# Reading a minibinder interface on Emticicia ferric uptake regulation protein

A histidine sits among the hydrophobic strand residues of this site on the ferric uptake regulation protein from Emticicia, with a charge-rich helix nearby. The binder is a 64-residue, three-helix miniprotein. All structures and outcomes here come from computational prediction, not measurement, and real binding may differ.

Target sequence: MKDIHYEKAVAKFLIFLEEKGLRKTTERMMMLEEIYSRHDHFDAEDLYKTMVDKKQYVSRATIYNNLEVLLECGLIRKNQFGNNVTKYEKAANFRQHDHLICLDCQQVKEFCDPRLQQIQKMIGEMMKFEITQHDLLLYGHCEKADCENKKVLNN

Starting binder: SEREFRELLVDTLEVLQRMAKKGIISEAERIAKGRTAFAYGQSGNQESLFDLFVELVARLLANL

Co-folded model of the target and the binder:
């Protein structure tokens, strides 16, 4: 069985590359696969040496460039360890938006509402919690004019 | 888990939407496969939802 976390990362990366007009290159996909096979913190040199050892030849310049792309995409995290040591790791969770789903046409809409951040802060203060994330999934129905399934059914 | 299953459903629907936007699939196919994904959710068929997701990612990879 394939690793679901890795498959989700592939989907997110492909969509991101397409949105930014960046090429889907073999090097980018090999780096993603290598990073998502790891369970550690690493720097660019660690990654380079591992990929060379596996005969996956990618220049150091390409590795640095692709690490920046992966950071922007949210698929890796950058961690600072004392004395200016910077390491990376695969993201454990890369969901950054809340979602609406239409029960009629299955359209998914993303949203980010700053009022939810205020609610999180208020609840954290009341319950004496440091809240680090939330997941909100709303189910409903597009209005008739905006729902492709309702347009088809009504005709 | 139930949370992981809901997340997989959302991810599946998002891939379908991207594929339809790019013309890889029709809007009718997007809706039909979205209903299939929901049907797997109603029946508790997590393995079939995962297999559908993997198939869609492979198609997206091949067409980008």
């Amino acid at each position: 069985m394939k690793d679901i976390h890795y498959e989700k990362a592939v989907a997110k990366f492909l969509i991101f590359l397409e949105e930014k007009g960046l090429r889907k290159t073999t090097e980018r996909m090999m780096m993603l696969e290598e990073i998502y096979s790891r369970h550690d913190h690493f720097d660019a040199e660690d990654l380079y040496k591992t990929m060379v050892d596996k005969k996956q030849y990618v220049s150091r310049a390409t590795i640095y460039n692709n690490l920046e792309v992966l950071l922007e995409c949210g698929l890796i995290r950058k961690n600072q360890f004392g004395n200016n040591v910077t390491k990376y790791e695969k993201a454990a969770n890369f969901r950054q938006h809340d979602h609406l789903i239409c029960l009629d046409c299955q359209q998914v809409k993303e949203f980010c509402d700053p009022r939810l951040q205020q609610i999180q802060k208020m609840i954290g203060e009341m319950m004496k919690f440091e809240i680090t994330q939330h997941d909100l999934l709303l189910y409903g129905h597009c209005e008739k004019a905006d729902c492709e399934n309702k347009k088809v059914l009504n005709n | 888990s139930e949370r992981e299953f809901r997340e997989l459903l959302v991810d599946t629907l998002e891939v379908l939407q991207r594929m339809a936007k790019k013309g890889i699939i029709s809007e009718a196919e997007r809706i039909a496969k979205g209903r299939t994904a929901f049907a797997y959710g109603q029946s508790g068929n997590q393995e079939s939802l995962f297999d559908l997701f993997v198939e869609l990612v492979a198609r997206l990879l091949a067409n980008l």

Each variant is built on and compared with the template, meaning the best design so far. Mutations are always in the binder.

## 1. Positions 18 and 27

This variant has methionine in place of Arg18, which touches target Ile15 and pairs with Glu18 and Glu19, and lysine in place of Glu27, which lies against target Glu148. The modelled interaction gets stronger, making this the template. Met18 meets target Lys8, Lys12 and Ile15, while Lys27 grazes Glu148 and Val152. Hydrophobic packing, relief of charge repulsion, or both could be responsible.

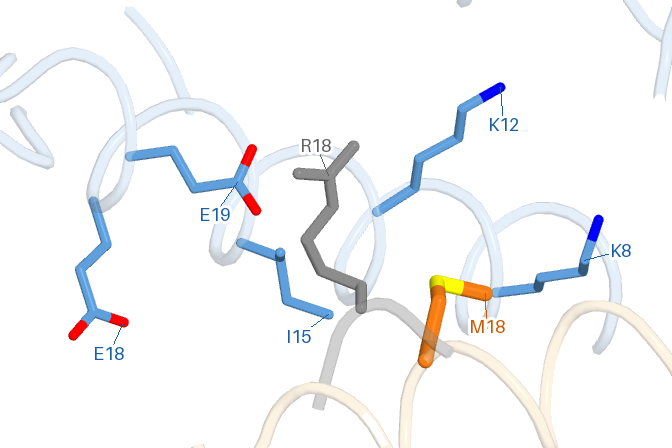
Methionine (orange) replaces Arg18 (gray) near target Lys8, Lys12, Ile15, Glu18 and Glu19 (blue). In every panel, a dashed line is a polar contact in that particular model; the description keeps to bonds found in a majority of the models.

## 2. Positions 30 and 31

Lysine goes in place of Arg30 and valine in place of Ile31. The arginine hydrogen-bonds to the target's Cys105 backbone and pairs with Glu148; the isoleucine touches both, plus Asn149 and Val152. The pair is predicted to be severely damaging. No reliable pose emerges, but both shorter side chains may fail to reach their partners.

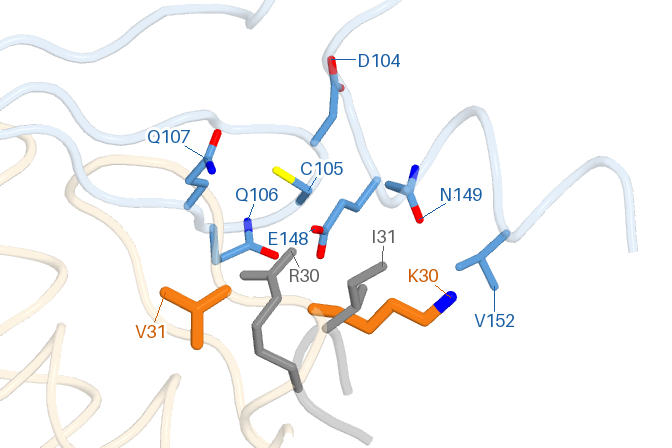
Lysine for Arg30 and valine for Ile31, overlaid on the template pose near target Cys105, Glu148 and Val152.

## 3. Positions 17 and 35

Leucine in place of Gln17 comes with asparagine in place of Arg35. The old residues hydrogen-bond to the target's Val108 backbone and Asn149, respectively. This variant underperforms badly in silico and cannot be placed with confidence. Leucine's side chain cannot hydrogen-bond to a strand, which may matter, though either mutation could be responsible.

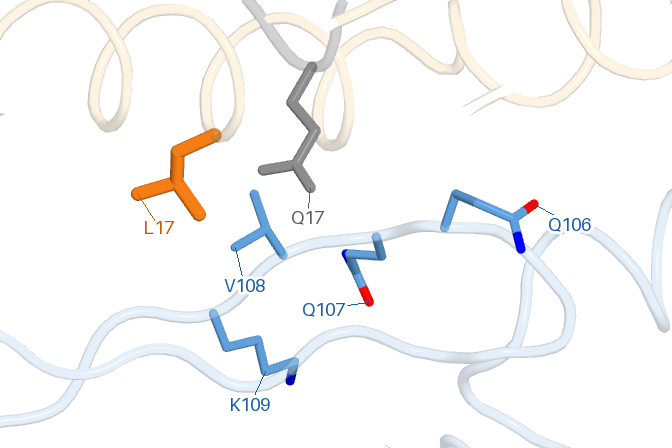
Leucine for Gln17, overlaid on the template pose beside target Gln107 and Val108.

## 4. Positions 7 and 30

Here the binder has glutamine in place of Glu7, which rests on target Arg95, and isoleucine in place of Arg30, the partner of target Cys105 and Glu148. The result is computed to be highly unfavorable, with an uncertain pose. Losing arginine's polar contacts is a plausible cause, shared with variant 2.

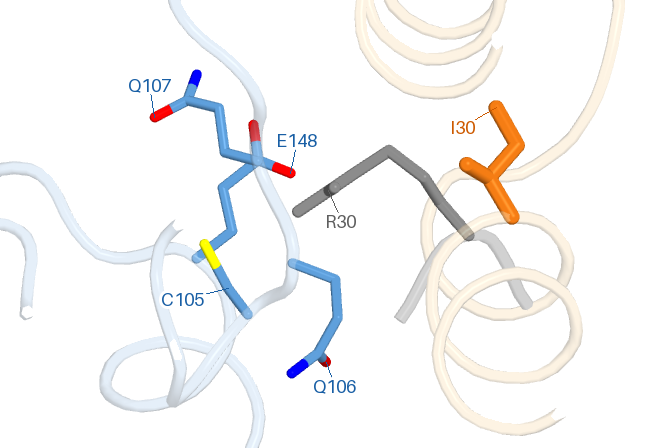
Isoleucine for Arg30, superimposed on the template pose near target Cys105 and Glu148.

## 5. Positions 35 and 53

Asparagine in place of Arg35, which bonds to target Asn149, now accompanies aspartate in place of Phe53, which leans on target Ile4 and Lys8. The modelled interaction gets much weaker. The new contacts are unresolved, but a small acid probably cannot cover the surface that the ring does.

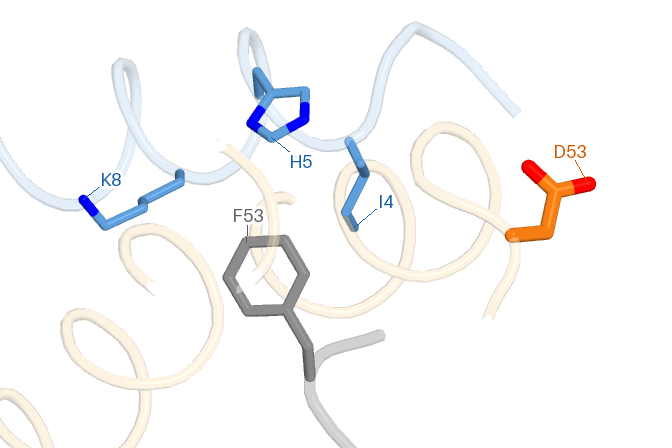
Aspartate for Phe53, overlaid on the template pose beside target Ile4 and Lys8.

## 6. Positions 30 and 57

The mutations are glutamine in place of Arg30, again at target Cys105 and Glu148, and phenylalanine in place of Val57, which touches target Ile4, Glu7 and Lys8. Together they are predicted to be strongly deleterious. Without a dependable pose, a lost salt bridge and crowding by the ring both remain possible explanations.

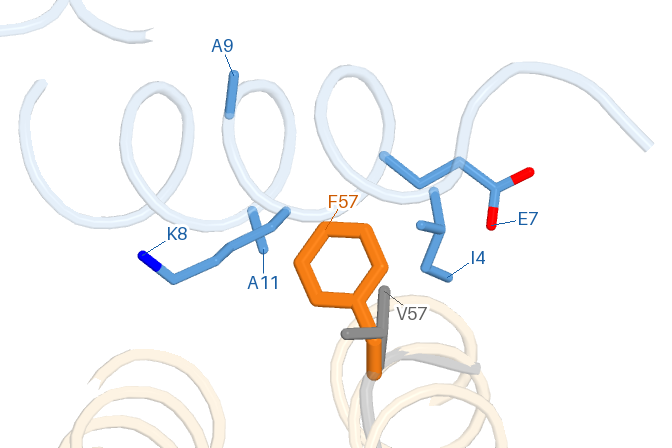
Phenylalanine for Val57, superimposed on the template pose near target Ile4, Glu7 and Lys8.

## 7. Positions 17 and 27

Alanine stands in place of Gln17, which contacts target Gln107 and Val108, and tyrosine in place of Lys27, which skims target Glu148 and Val152. In silico, the variant underperforms by a wide margin, and its placement is unclear. As in variant 3, removing glutamine's hydrogen bond is a suspect, though never tested alone.

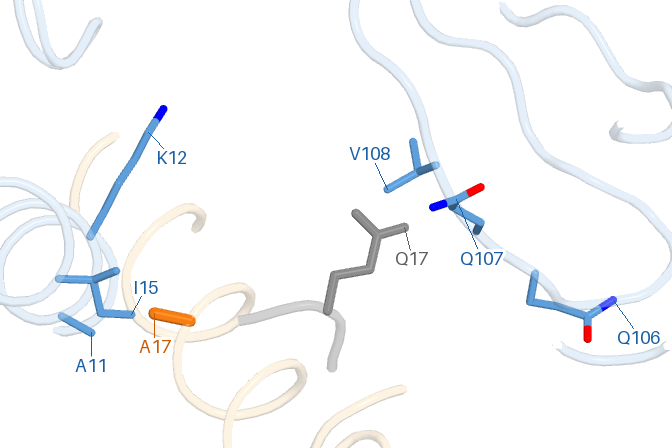
Alanine for Gln17, overlaid on the template pose near target Gln107 and Val108.

## 8. Positions 6 and 21

Leucine in place of Arg6 and asparagine in place of Lys21 alter residues that pair with target Asp135 and Glu19, respectively. The modelled interaction gets weaker. Leu6 keeps only the arginine's contact with target Leu137, and Asn21 finds no lasting partner. The cost probably comes from one or both salt bridges.

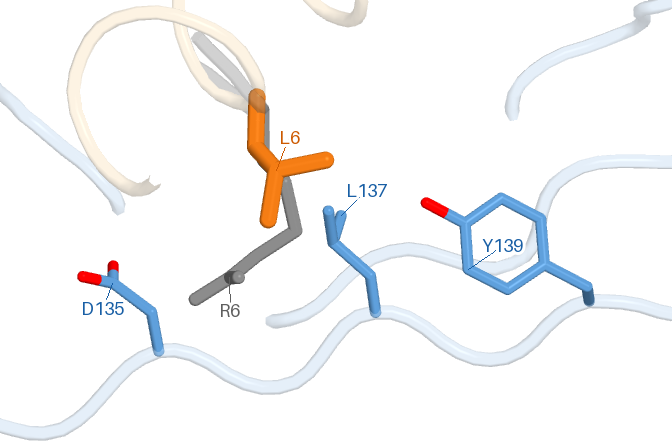
Leucine for Arg6, with target Asp135, Leu137 and Tyr139.

## 9. Positions 60 and 64

This variant carries phenylalanine in place of Leu60 and valine in place of Leu64. Both leucines touch target Ala11, and the latter also reaches Leu14 and Ile15. The combination is computed to be very unfavorable and yields no trustworthy pose. Since both replacements are hydrophobic, shape may be the problem.

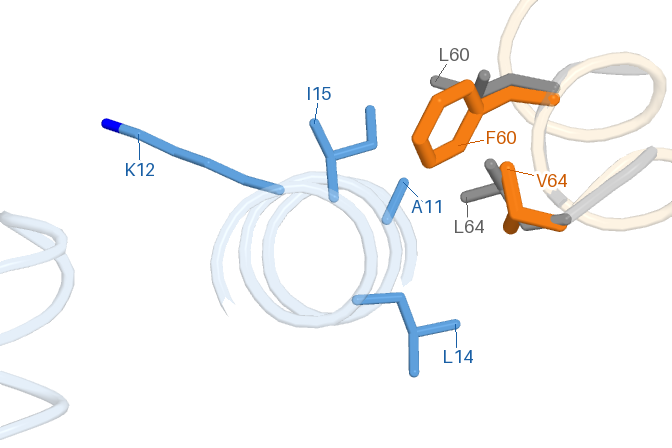
Phenylalanine for Leu60 and valine for Leu64, overlaid on the template pose near target Ala11, Leu14 and Ile15.

## 10. Positions 18 and 61

Phenylalanine goes in place of Met18, which touches target Lys8, Lys12 and Ile15, and alanine in place of Leu61, which touches target Glu7, Val10 and Ala11. The variant greatly outperforms the template in silico and replaces it. Phe18 lies across target Ile15, Glu18 and Glu19, Ala61 brushes target Leu14 and Lys24, and binder Leu8 picks up target Ile4 and Lys8. The ring may cover the helix better, while the small alanine may let the binder resettle.

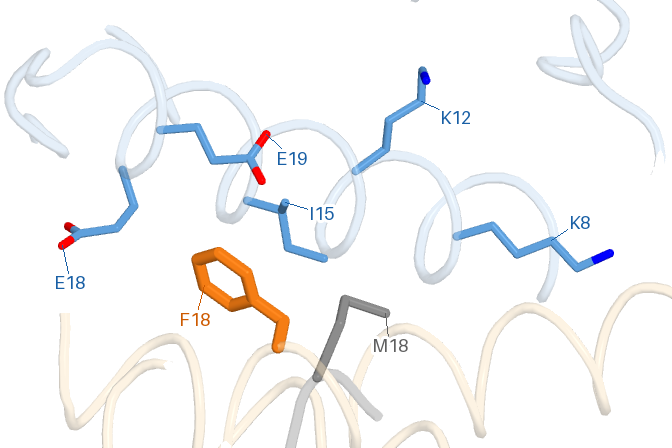
Phenylalanine for Met18, with target Lys8, Lys12, Ile15, Glu18 and Glu19.

## 11. Positions 8 and 53

The binder takes lysine in place of Leu8, which contacts target Ile4 and Lys8, and tyrosine in place of Phe53, which contacts target Glu7, Lys8 and Ala11. This is predicted to be very damaging. The new lysine makes no consistent contact, and Tyr53 trades target Ala11 for Ile4. Added polarity, including a positive charge near target Lys8, probably suits this patch poorly.

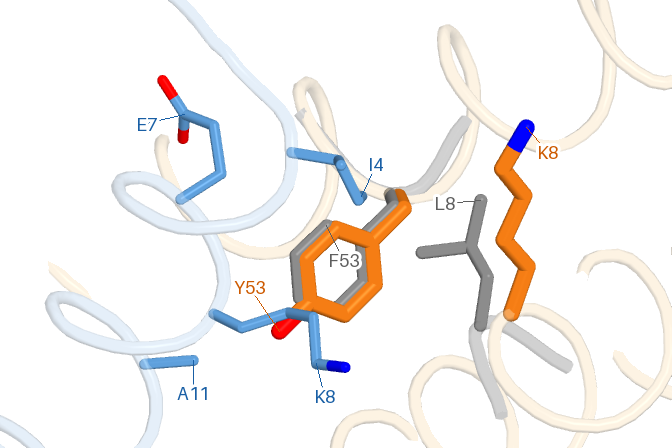
Lysine for Leu8 and tyrosine for Phe53, with target Ile4, Glu7, Lys8 and Ala11.

## 12. Positions 6 and 53

Lysine appears both in place of Arg6, the partner of target Asp135, and in place of Phe53, which covers target Glu7, Lys8 and Ala11. The modelled interaction gets far weaker, leaving no convincing pose. Together with variants 5 and 11, this suggests that position 53 prefers a nonpolar ring.

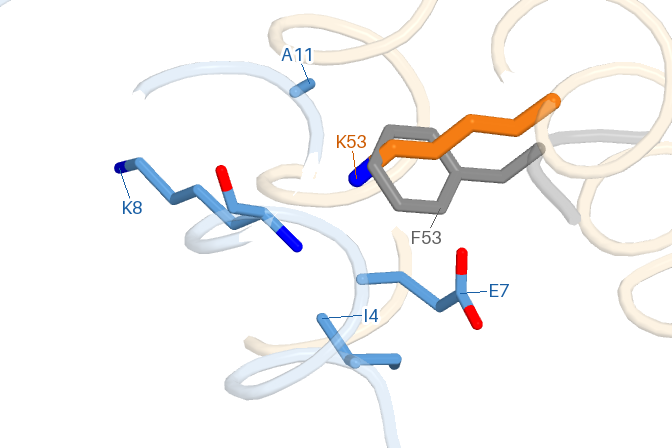
Lysine for Phe53, with target Ile4, Glu7, Lys8 and Ala11.

## 13. Positions 6 and 7

Tyrosine in place of Arg6 joins isoleucine in place of Glu7. The arginine pairs with target Asp135; the glutamate pairs with target Lys8 and Arg95 but sits near that same aspartate. The change is predicted to be neutral, so the template stays. Tyr6 rests on target Leu137 and Tyr139, and Ile7's backbone hydrogen-bonds to target Arg95. New packing and reduced repulsion may offset the missing salt bridges.

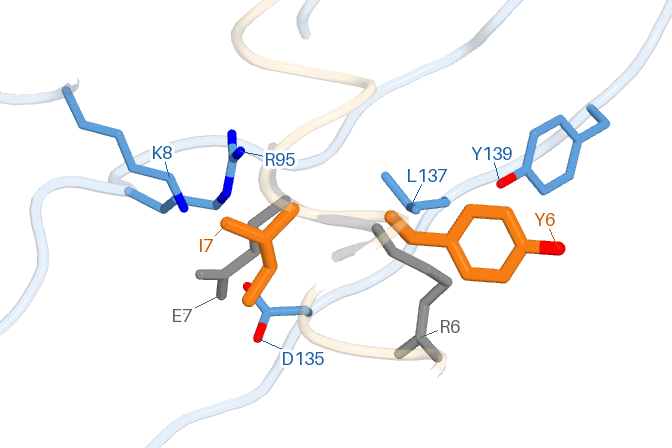
Tyrosine for Arg6 and isoleucine for Glu7, with target Arg95, Asp135, Leu137 and Tyr139.

## 14. Positions 18 and 35

Aspartate goes in place of Phe18, which covers target Ile15, Glu18 and Glu19, and proline in place of Arg35, now against target Leu153. The pair is computed to be strongly unfavorable. The pose is unreliable, but aspartate could repel the glutamates, and proline could disrupt the binder's second helix.

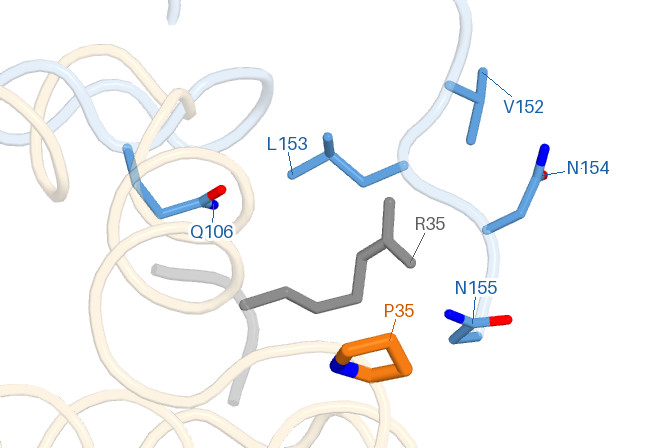
Proline for Arg35, superimposed on the template pose near target Gln106 and Leu153.

## 15. Positions 14 and 22

This variant has asparagine in place of Glu14 and valine in place of Lys22. The glutamate hydrogen-bonds to the target's strand histidine, His99, and touches Val108 near Glu110; the lysine pairs with target Glu18. The variant underperforms severely in silico. Asn14 only grazes target Glu110, Val22 has no regular partner, and binder Phe38 loses target Tyr139. The lost polar contacts seem to outweigh any relief of repulsion from target Glu110.

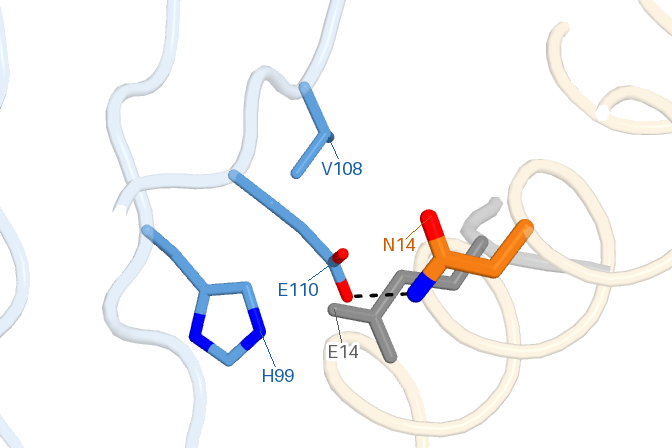
Asparagine for Glu14, with target His99, Val108 and Glu110.

## 16. Positions 9 and 50

Histidine stands in place of Leu9, which has no persistent target contact, and glutamate in place of Phe50, which touches target Lys2, Ile4 and Glu7. The pair is predicted to be beneficial and is carried forward. Glu50 still touches target Lys2 and Ile4 and now forms a salt bridge with that lysine, while His9 skims target Ile101, Gln106 and Tyr139. Charge pairing is a likely contributor, although the histidine may also help.

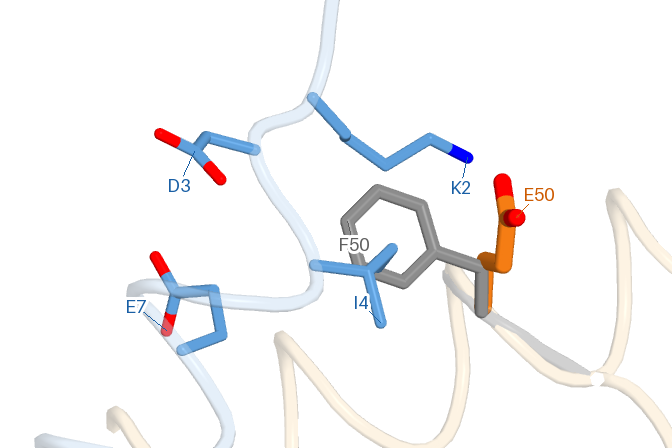
Glutamate for Phe50, with target Lys2, Ile4 and Glu7.

## 17. Positions 31 and 57

Alanine goes in place of Ile31, which touches target Cys105 and Asn149, and in place of Val57, which touches target Val10. The modelled interaction gets weaker. Both alanines make only glancing contacts, and although binder Phe53 and Leu60 gain target Ala11, that apparently fails to repay the lost packing.

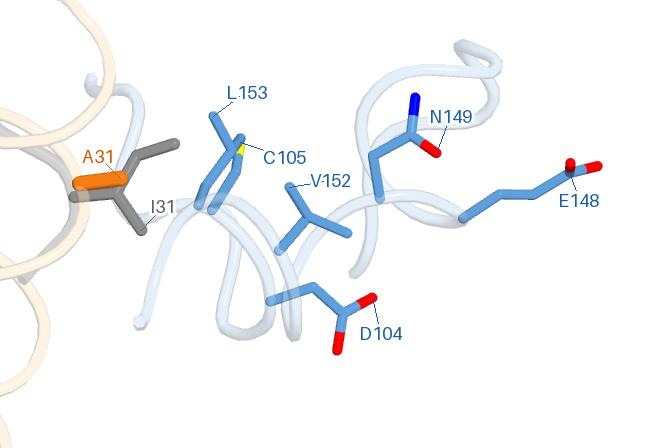
Alanine for Ile31, with target Cys105, Asn149 and Leu153.

## 18. Positions 10 and 18

Glutamine in place of Val10 accompanies lysine in place of Phe18. The valine nestles against target Arg95, His99 and Leu137, and the ring against Ile15, Glu18 and Glu19. The result is predicted to be highly deleterious. No firm pose is available, but losing hydrophobic packing at either position could explain it.

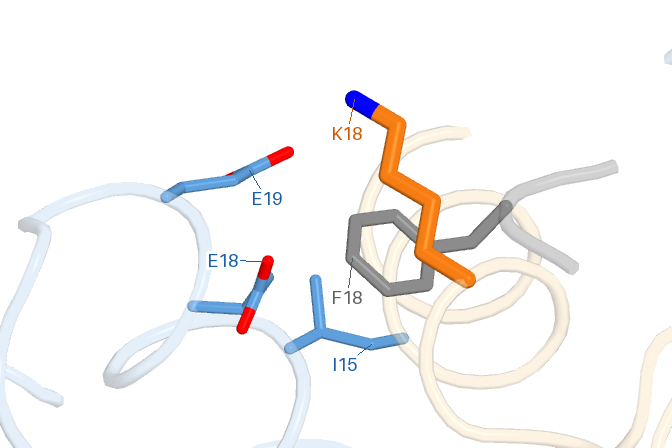
Lysine for Phe18, overlaid on the template pose beside target Ile15, Glu18 and Glu19.

## What the predictions favor

The best design is variant 16, which far outperforms the start in silico and carries His9, Phe18, Lys27, Glu50 and Ala61.

Final binder: SEREFRELHVDTLEVLQFMAKKGIISKAERIAKGRTAFAYGQSGNQESLEDLFVELVARLAANL

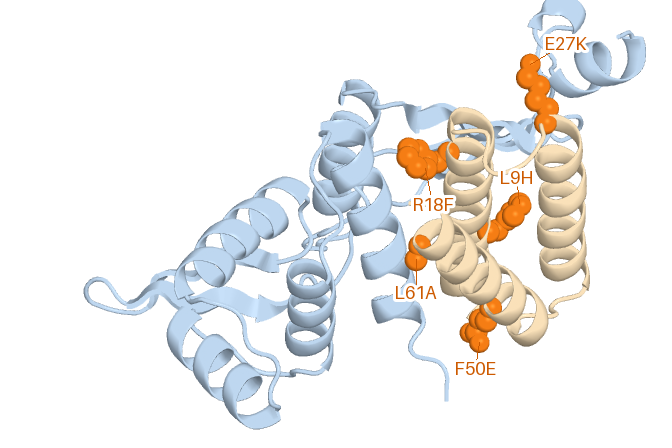
The final complex, with the target pale blue, the binder pale orange and side chains that differ from the start as orange spheres.

Every variant changes two residues, so preferences at single positions are inferences.

Along the target's N-terminal helix, the predictions favor hydrophobic side chains of the proper size: phenylalanine at binder positions 18 and 53, valine at 57, leucine at 60 and 64, and room for a small residue at 61. Even a charged helix offers nonpolar surface, partly through the carbon stems of its lysines and glutamates. Near target Lys2, an acid suits binder position 50.

On the strands, they favor nonpolar binder Val10 alongside the hydrogen bonds from binder Glu14 to target His99 and from binder Gln17 to the target's Val108 backbone. Around target Cys105, they favor the reach of binder Arg30 and the bulk of Ile31, and possibly Arg35. Binder positions 6 and 7 look more forgiving, since their salt bridges can be traded for other contacts.

The predictions argue against charge at binder position 18, added polarity at 8, 10 or 53, proline within the second helix, and shortening the hydrogen-bonding side chains at 14, 17 and 30, even by seemingly conservative mutations.